Mutations in a minibinder against a Sphingomonadales HAD-IB family hydrolase

The target was a HAD-IB family hydrolase from Sphingomonadales.

Target sequence: MHLAIYDMDRTITIRGTFTPFLLFAARRRAPWRLVALPLWLLAMACHKAGLIARKPLKQYGIRLLVGRTIPAGTAHDLAARYAAHVMARNVQPGALAAITQDRVKGRMLVMATAAPDFYARTIGAALGFDAVIATRHAAAADGGVSHRIVGENCYGAHKLVMIRDWLAATGHAPHTVRFYSDDLSDAPTLDWADVAFVVNPDARLSQAAALRGWQTLVFR

Starting binder sequence: MSIFEFLLKMLDEDYDSLPLETWFYKYYFFKGILLFFELILGPDHPKTIQYREKFEKFEKRYKKKKAQ

Predicted structure:
């Protein structure tokens, strides 16, 4: 079998999905939480300055702007509504073309993303993906979704580990693996894939692609 | 006055004349700041502990206001 793996944020989508999701959810669930937006912006700045890691940053953002837990029905509704918004406004035309071509060629479509699983799975389903490997969130006691991440953020080297774990757990033994990403943090997965694509690269990523044998695509 | 000292002072201010809705927004924002100190400094950092102690006193006042 043949596998095509896509990163989601700024590979399939035009913009990142996480902060927009926080705002989308806050406005619909608890708009009073938006008074804390400056704290979220400060936390992002601290992360950019190297003061906090991505995993605790993401947990803080959800806890602050959405809640410690999200009831199951609310999580489902938010994910469905947000996926519709992403599909309408935030998908690159080149990504749709690439996904269609991989499907026509009979490749299994897998999304591998740092985005929270509860909304990433819904976006993947809307795009017709066969599987979604995403950052897992704990179940709440009421069957909802917790702000807490289980295991690692599906990012960088952890993304490759999670892809390999998924292949082992499902028993898939792909003959070829194609991988699409916009970000140098995915270098471990780009190097591992049989055919690696960098999407909409800046000069730094283009240079890395030339040195490491990754192909360049423009999806905008 | 440092920003930290200002935050501690705000937790001690008298808000008894304010409506419950205003207390709710203050409570939520002060809680967000506690979570921020826990994120950046850690739960056991002396400044986090000091802020939490003041916040917990404010939280008790808020709960009494809410119960009225």
């Amino acid at each position: 079998m043949h596998l095509a793996i896509y990163d989601m944020d700024r590979t399939i989508t035009i913009r990142g999905t996480f902060t927009p999701f926080l705002l989308f959810a806050a406005r619909r669930r608890a708009p009073w939480r938006l008074v804390a937006l400056p704290l979220w912006l400060l936390a992002m700045a601290c992360h950019k300055a190297g003061l906090i890691a991505r995993k605790p940053l993401k947990q803080y953002g959800i806890r602050l702007l959405v809640g410690r837990t999200i009831p199951a029905g609310t999580a489902h509704d938010l994910a469905a509504r947000y996926a519709a918004h992403v599909m309408a406004r935030n998908v690159q035309p080149g990504a749709l073309a690439a996904i269609t071509q991989d499907r026509v060629k009979g490749r299994m479509l897998v999304m591998a993303t740092a985005a929270p699983d509860f909304y990433a799975r819904t976006i993947g389903a809307a795009l017709g993906f066969d599987a979604v490997i995403a950052t897992r969130h704990a179940a709440a006691a009421d069957g909802g979704v917790s702000h807490r991440i289980v295991g690692e953020n599906c990012y960088g080297a952890h993304k490759l580990v999670m892809i390999r774990d998924w292949l082992a757990a499902t028993g898939h033994a792909p003959h070829t693996v194609r991988f699409y990403s916009d970000d140098l943090s995915d270098a471990p997965t780009l190097d591992w894939a049989d055919v690696a694509f960098v999407v909409n690269p800046d000069a730094r990523l283009s240079q890395a692609a030339a040195l490491r044998g990754w192909q360049t695509l423009v999806f905008r | 006055m440092s920003i930290f000292e200002f935050l501690l002072k705000m937790l001690d201010e008298d808000y008894d004349s304010l409506p419950l809705e205003t207390w709710f927004y203050k409570y939520y924002f002060f809680k967000g700041i506690l979570l921020f100190f826990e994120l950046i400094l850690g739960p056991d950092h002396p400044k986090t502990i000091q802020y939490r102690e003041k916040f917990e006193k404010f939280e008790k006042r808020y709960k009494k206001k809410k119960a009225q």

All structures were predicted, and each binding outcome was computed from the modelled interface rather than measured.

1. The first mutant carried Y28L, in the binder's second helix, and its predicted binding was reduced relative to the starting design. Y28 had rested against target residues R33, V35, A36 and L64 and formed a hydrogen bond to the backbone of L64. Leucine is shorter and has no hydroxyl, but the mutant could not be placed reliably on the target, so the cause remained uncertain. The starting design stayed as the template, the best design so far and the basis for the next mutant.

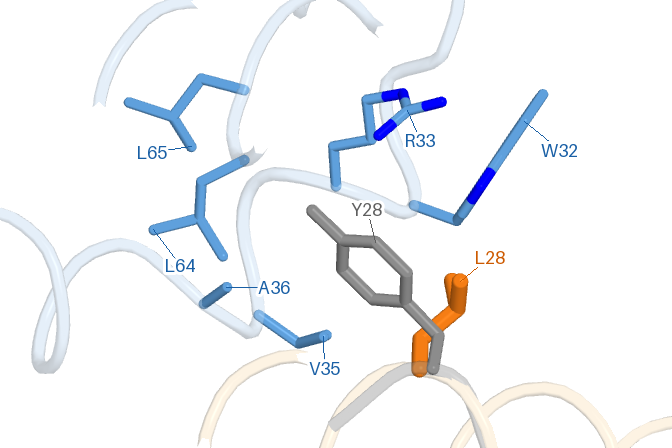
Y28L laid onto the template's pose near target W32, R33, V35, A36 and L64, with the old side chain gray, the new one orange and target residues blue. These views use one predicted model apiece and draw its polar contacts as dashes; some don't hold up in repeat predictions, and the text doesn't count them.

2. Predicted binding was also reduced for Y28Q/F36V. Binder F36, two turns along from Y28, had lain against target L42, A43, C46 and Y60, a largely nonpolar patch well suited to a phenyl ring. With both aromatic side chains replaced, the model gave no dependable bound arrangement. Valine may have been too small for the patch, although the two mutations could not be judged separately.

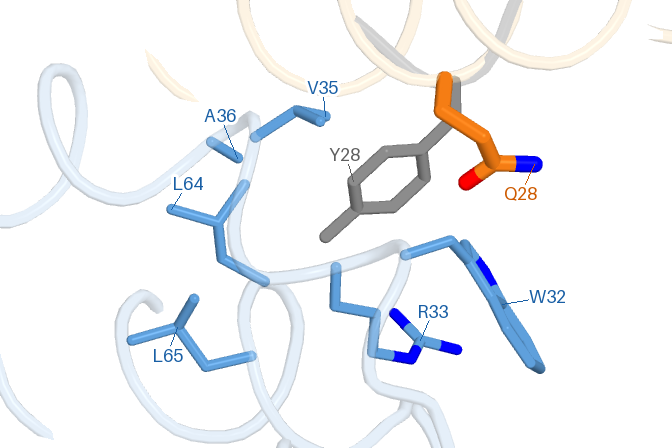
Y28Q from the double mutant, laid onto the template's pose beside target W32, R33, V35, A36 and L64.

3. Y28G removed the side chain altogether and left predicted binding essentially unchanged. Glycine kept none of the tyrosine's contacts, including the hydrogen bond to target L64, so these appeared dispensable in this template. The contacts did not explain why glycine was tolerated when leucine was not. The template kept Y28.

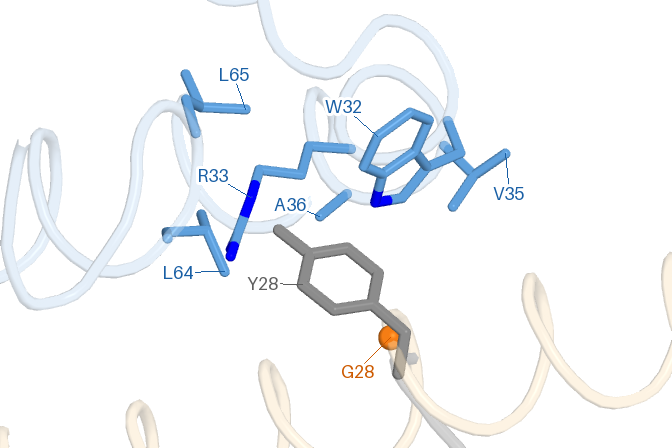
Y28G with target W32, R33, V35, A36 and L64.

4. With F24H, one turn earlier in the same helix, predicted binding was greatly improved. Histidine lay against target W32, just as phenylalanine had. Elsewhere, binder Y28 lost its hydrogen bond to target L64, and binder F29 lost contact with target A36. A more polar partner may have suited this end of the interface, though no new contact accounted for the gain. This mutant became the template.

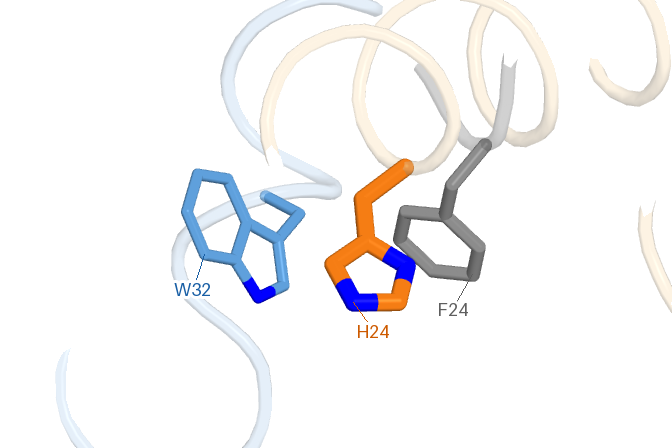
F24H beside target W32.

5. The next mutant combined H24R/F29L, both in the second helix, and predicted binding was improved again. Arginine preserved the contact with target W32, plausibly because its flat, positively charged end can lie against an indole ring. Binder F29 had pressed against target V35 and L39, whereas leucine only grazed those residues and A36. Neither mutation could be credited alone, and both were carried forward in the new template.

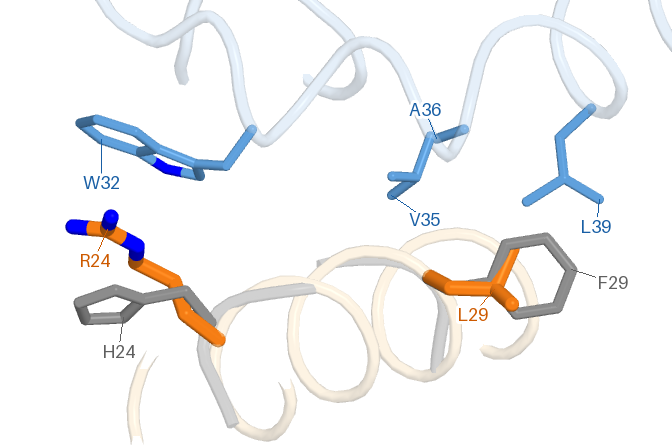
H24R/F29L with target W32, V35, A36 and L39.

6. K9S, in the binder's first helix, reduced predicted binding. Neither lysine nor serine made a lasting contact with the target, so the interface offered no explanation. Serine favors helices less than lysine does, and an effect on the binder's own fold was one possibility. K9 was retained.

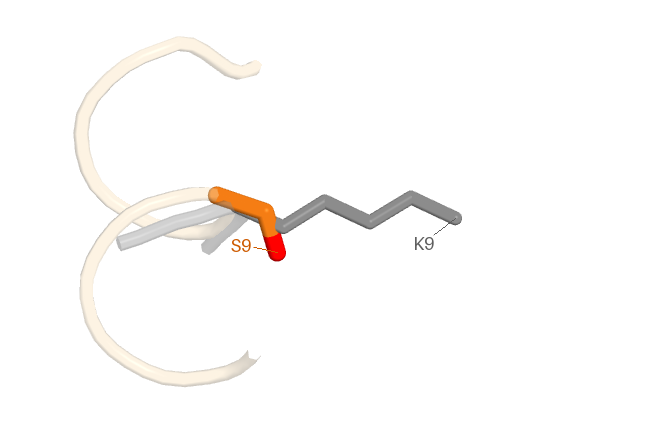
K9S, with no target residue near enough to be drawn.

7. When R24D was introduced, predicted binding was greatly reduced. Arginine had leaned on target W32, while aspartate found no consistent partner. Phenylalanine, histidine and arginine had all offered a broad, flat group to the tryptophan, and the short, negatively charged aspartate probably could not do the same. Polarity alone was evidently insufficient here, and R24 stayed.

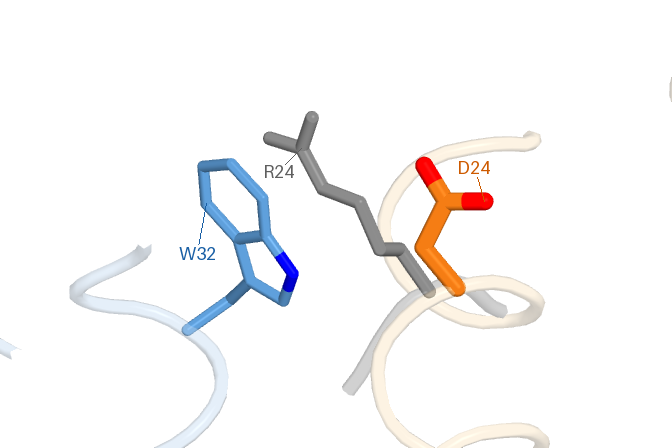
R24D beside target W32.

8. I40K, toward the far end of the second helix, sharply reduced predicted binding. Isoleucine had made nonpolar contacts with target C46 and I52, and the lysine mutant could not be positioned with any certainty. A likely reason was the cost of drawing a charged group out of water and against a hydrophobic surface. The mutation was discarded.

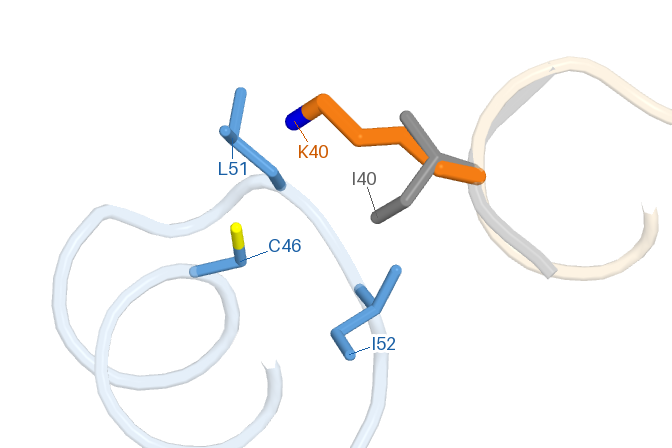
I40K laid onto the template's pose near target C46, L51 and I52.

9. For K31E, also in the second helix, predicted binding was greatly improved. K31 had no persistent contact in the template, although in the starting design it had sat near the like charge of target R63. Glutamate made only glancing contact with target R33 and R63. The gain may therefore have come from removing a positive charge near these arginines more than from any new bond. This mutant became the template.

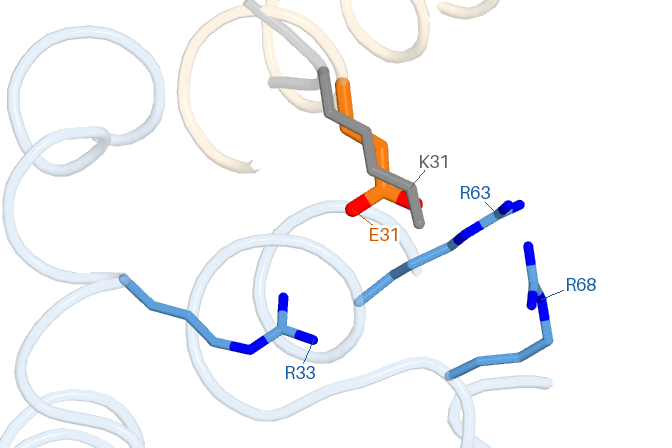
K31E with target R33, R63 and R68.

10. The pair I33V/F36W shrank one side chain of the second helix and enlarged another, and predicted binding was reduced. Valine only brushed target L39, against which isoleucine had sat firmly. Tryptophan kept the phenylalanine's contacts with target L42 and Y60 but lost A43, and binder I40 lost target C46. A new salt bridge between binder E31 and target R33 did not compensate. The pattern suggested a poorer nonpolar fit, without showing which mutation was responsible, and neither was kept.

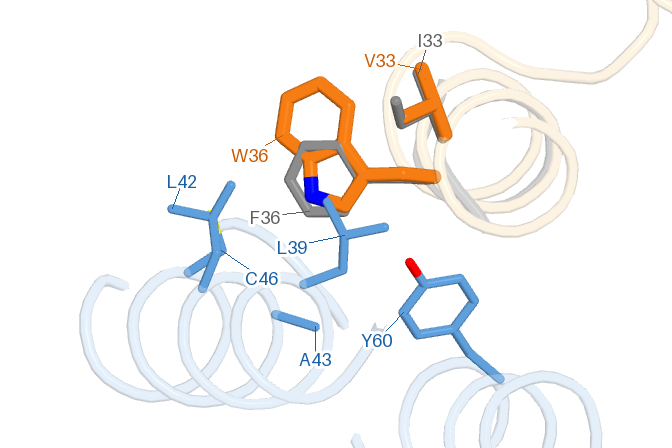
I33V/F36W with target L39, L42, A43, C46 and Y60.

11. After E31Q, which exchanged the acid for a neutral amide of similar size, predicted binding was about unchanged. Glutamine kept a faint contact with target R33 and lost the one with R63. This supported the inference that a negative charge was unnecessary and that the earlier gain had come mainly from removing lysine. E31 remained in the template.

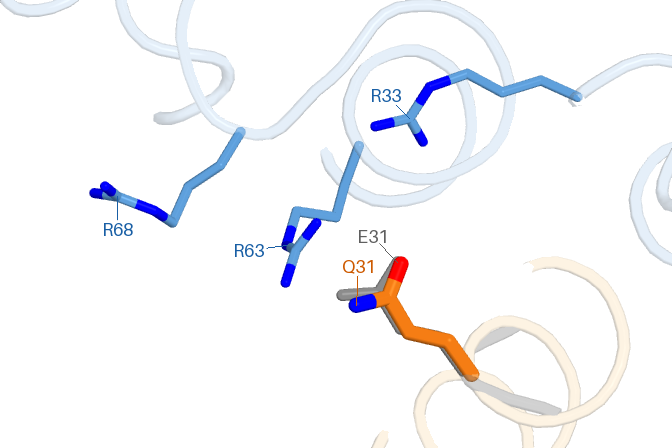
E31Q near target R33, R63 and R68.

12. The mutation L35V shortened a side chain in the second helix by one carbon, and predicted binding was greatly reduced. Both leucine and valine lay against target Y60 and R63, so the contact partners did not explain the loss. Valine branches close to the backbone, which may have made the fit less snug or the helix less stable. The template kept L35.

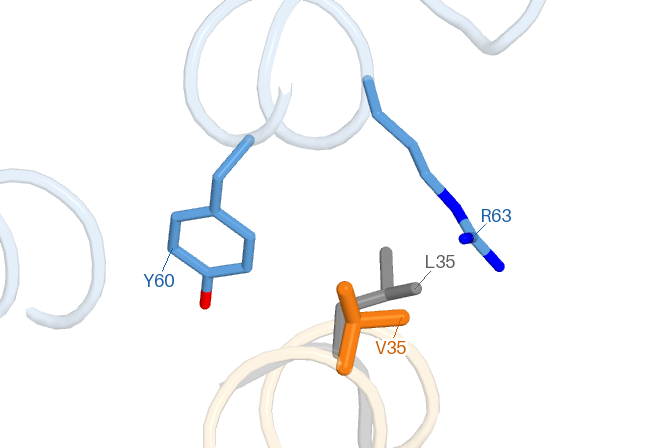
L35V beside target Y60 and R63.

13. Removing the tyrosine hydroxyl through Y28F reduced predicted binding. In this template Y28 rested against target W32 and R33, and phenylalanine did the same. The hydrogen bond to target L64 had already disappeared, so its loss could not be the cause. Since glycine had been tolerated in the starting design, no general need for the hydroxyl could be inferred either. The result went unexplained, and Y28 stayed.

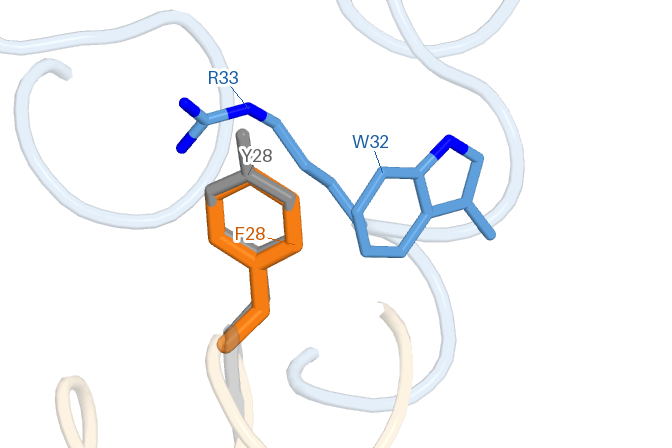
Y28F with target W32 and R33.

14. Predicted binding was greatly reduced by G32Y, in the second helix. The glycine backbone had formed a hydrogen bond with target Y60, and no trustworthy complex emerged once tyrosine took its place. The absence of a side chain probably let the helix approach the target closely, leaving little room for an aromatic ring. G32 was retained.

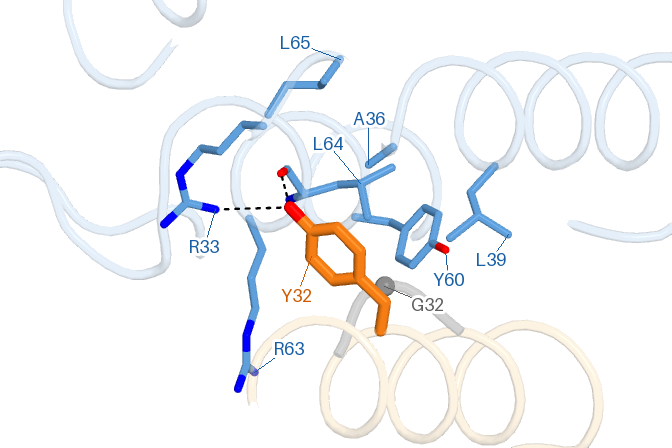
G32Y among target R33, A36, L39, Y60, R63 and L64.

15. E31D kept the negative charge on a shorter side chain, and predicted binding was reduced. Aspartate formed a salt bridge with target R63, where glutamate had only skimmed R33 and R63, so the contacts alone would have suggested a gain. Aspartate's weaker preference for helices, compared with both glutamate and glutamine, may have outweighed the new interaction. The template kept E31.

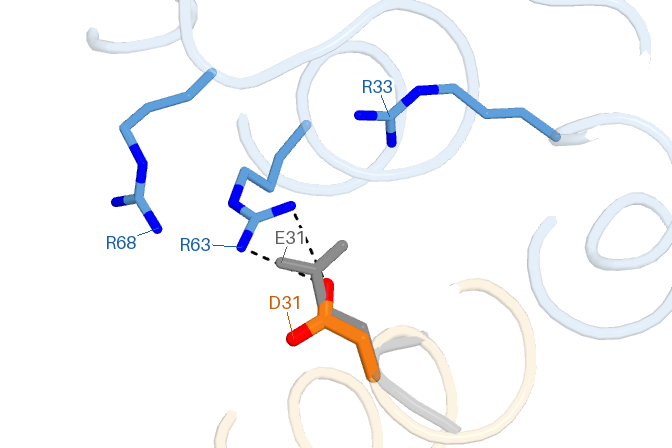
E31D near target R33, R63 and R68.

16. Y25D/I40V altered two widely separated sites on the second helix and reduced predicted binding. Y25 had lain against target W32, whereas aspartate made only marginal contact with W32 and V35. At binder position 40, valine lost target C46 and scarcely reached I52. Contact had thinned at both ends of the interface, so either mutation or both could have been responsible. Neither was carried forward.

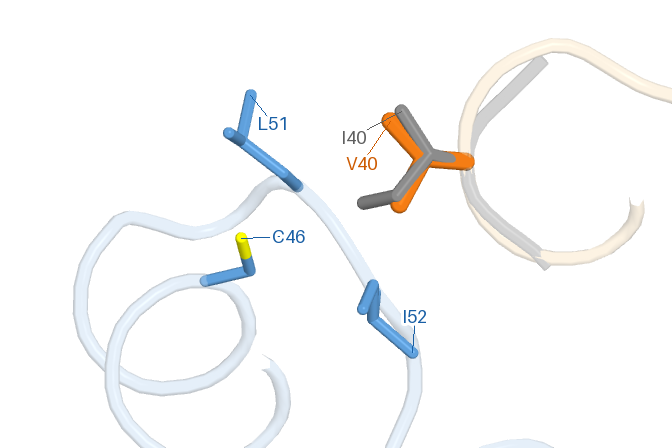
I40V from the double mutant, with target C46, L51 and I52.

The best design was mutant 9, which differed from the start by F24R/F29L/K31E. Its predicted binding was greatly improved over the starting design, and its interface was modelled with confidence.

Final binder sequence: MSIFEFLLKMLDEDYDSLPLETWRYKYYLFEGILLFFELILGPDHPKTIQYREKFEKFEKRYKKKKAQ

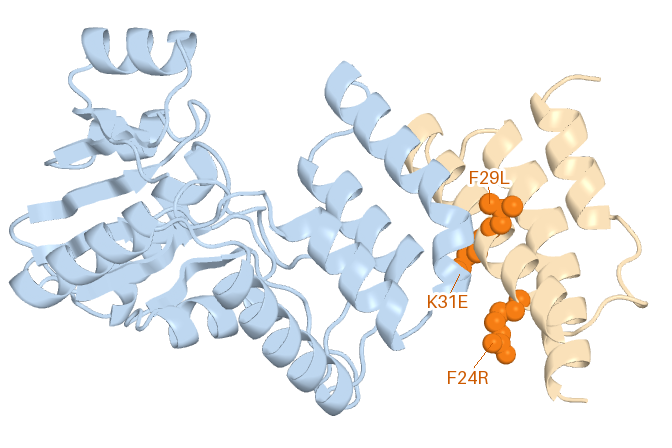
The whole final complex, with the target pale blue, the binder pale orange and the side chains of F24R/F29L/K31E as orange spheres.

For this target, the predictions favored a helix presenting a closely fitted nonpolar face. Binder I33 met target L39, binder L35 met target Y60 and R63, and binder F36 met target L42, A43 and Y60. Further along, the binder's own L39, which was never mutated, covered target I52, P56 and Y60, while binder I40 covered target C46 and I52. Single mutations supported leucine over valine at position 35, isoleucine over lysine at 40, and glycine over a bulky ring at 32, where the backbone bonded to target Y60. The case for I33 and F36 rested on their contacts and on double mutants.

At the other end of the interface, binder R24, Y25 and Y28 gathered around target W32. The predictions favored histidine at position 24, or arginine as tested together with L29, and disfavored aspartate. Tyrosine at 28 fared better than leucine or phenylalanine, although glycine matched it in the starting design. Near target R33 and R63, they favored glutamate or glutamine at binder position 31 over lysine or aspartate. They also favored keeping lysine over serine at binder position 9, away from the interface, and gave no support to accepting a shorter side chain or a looser nonpolar fit in exchange for a salt bridge.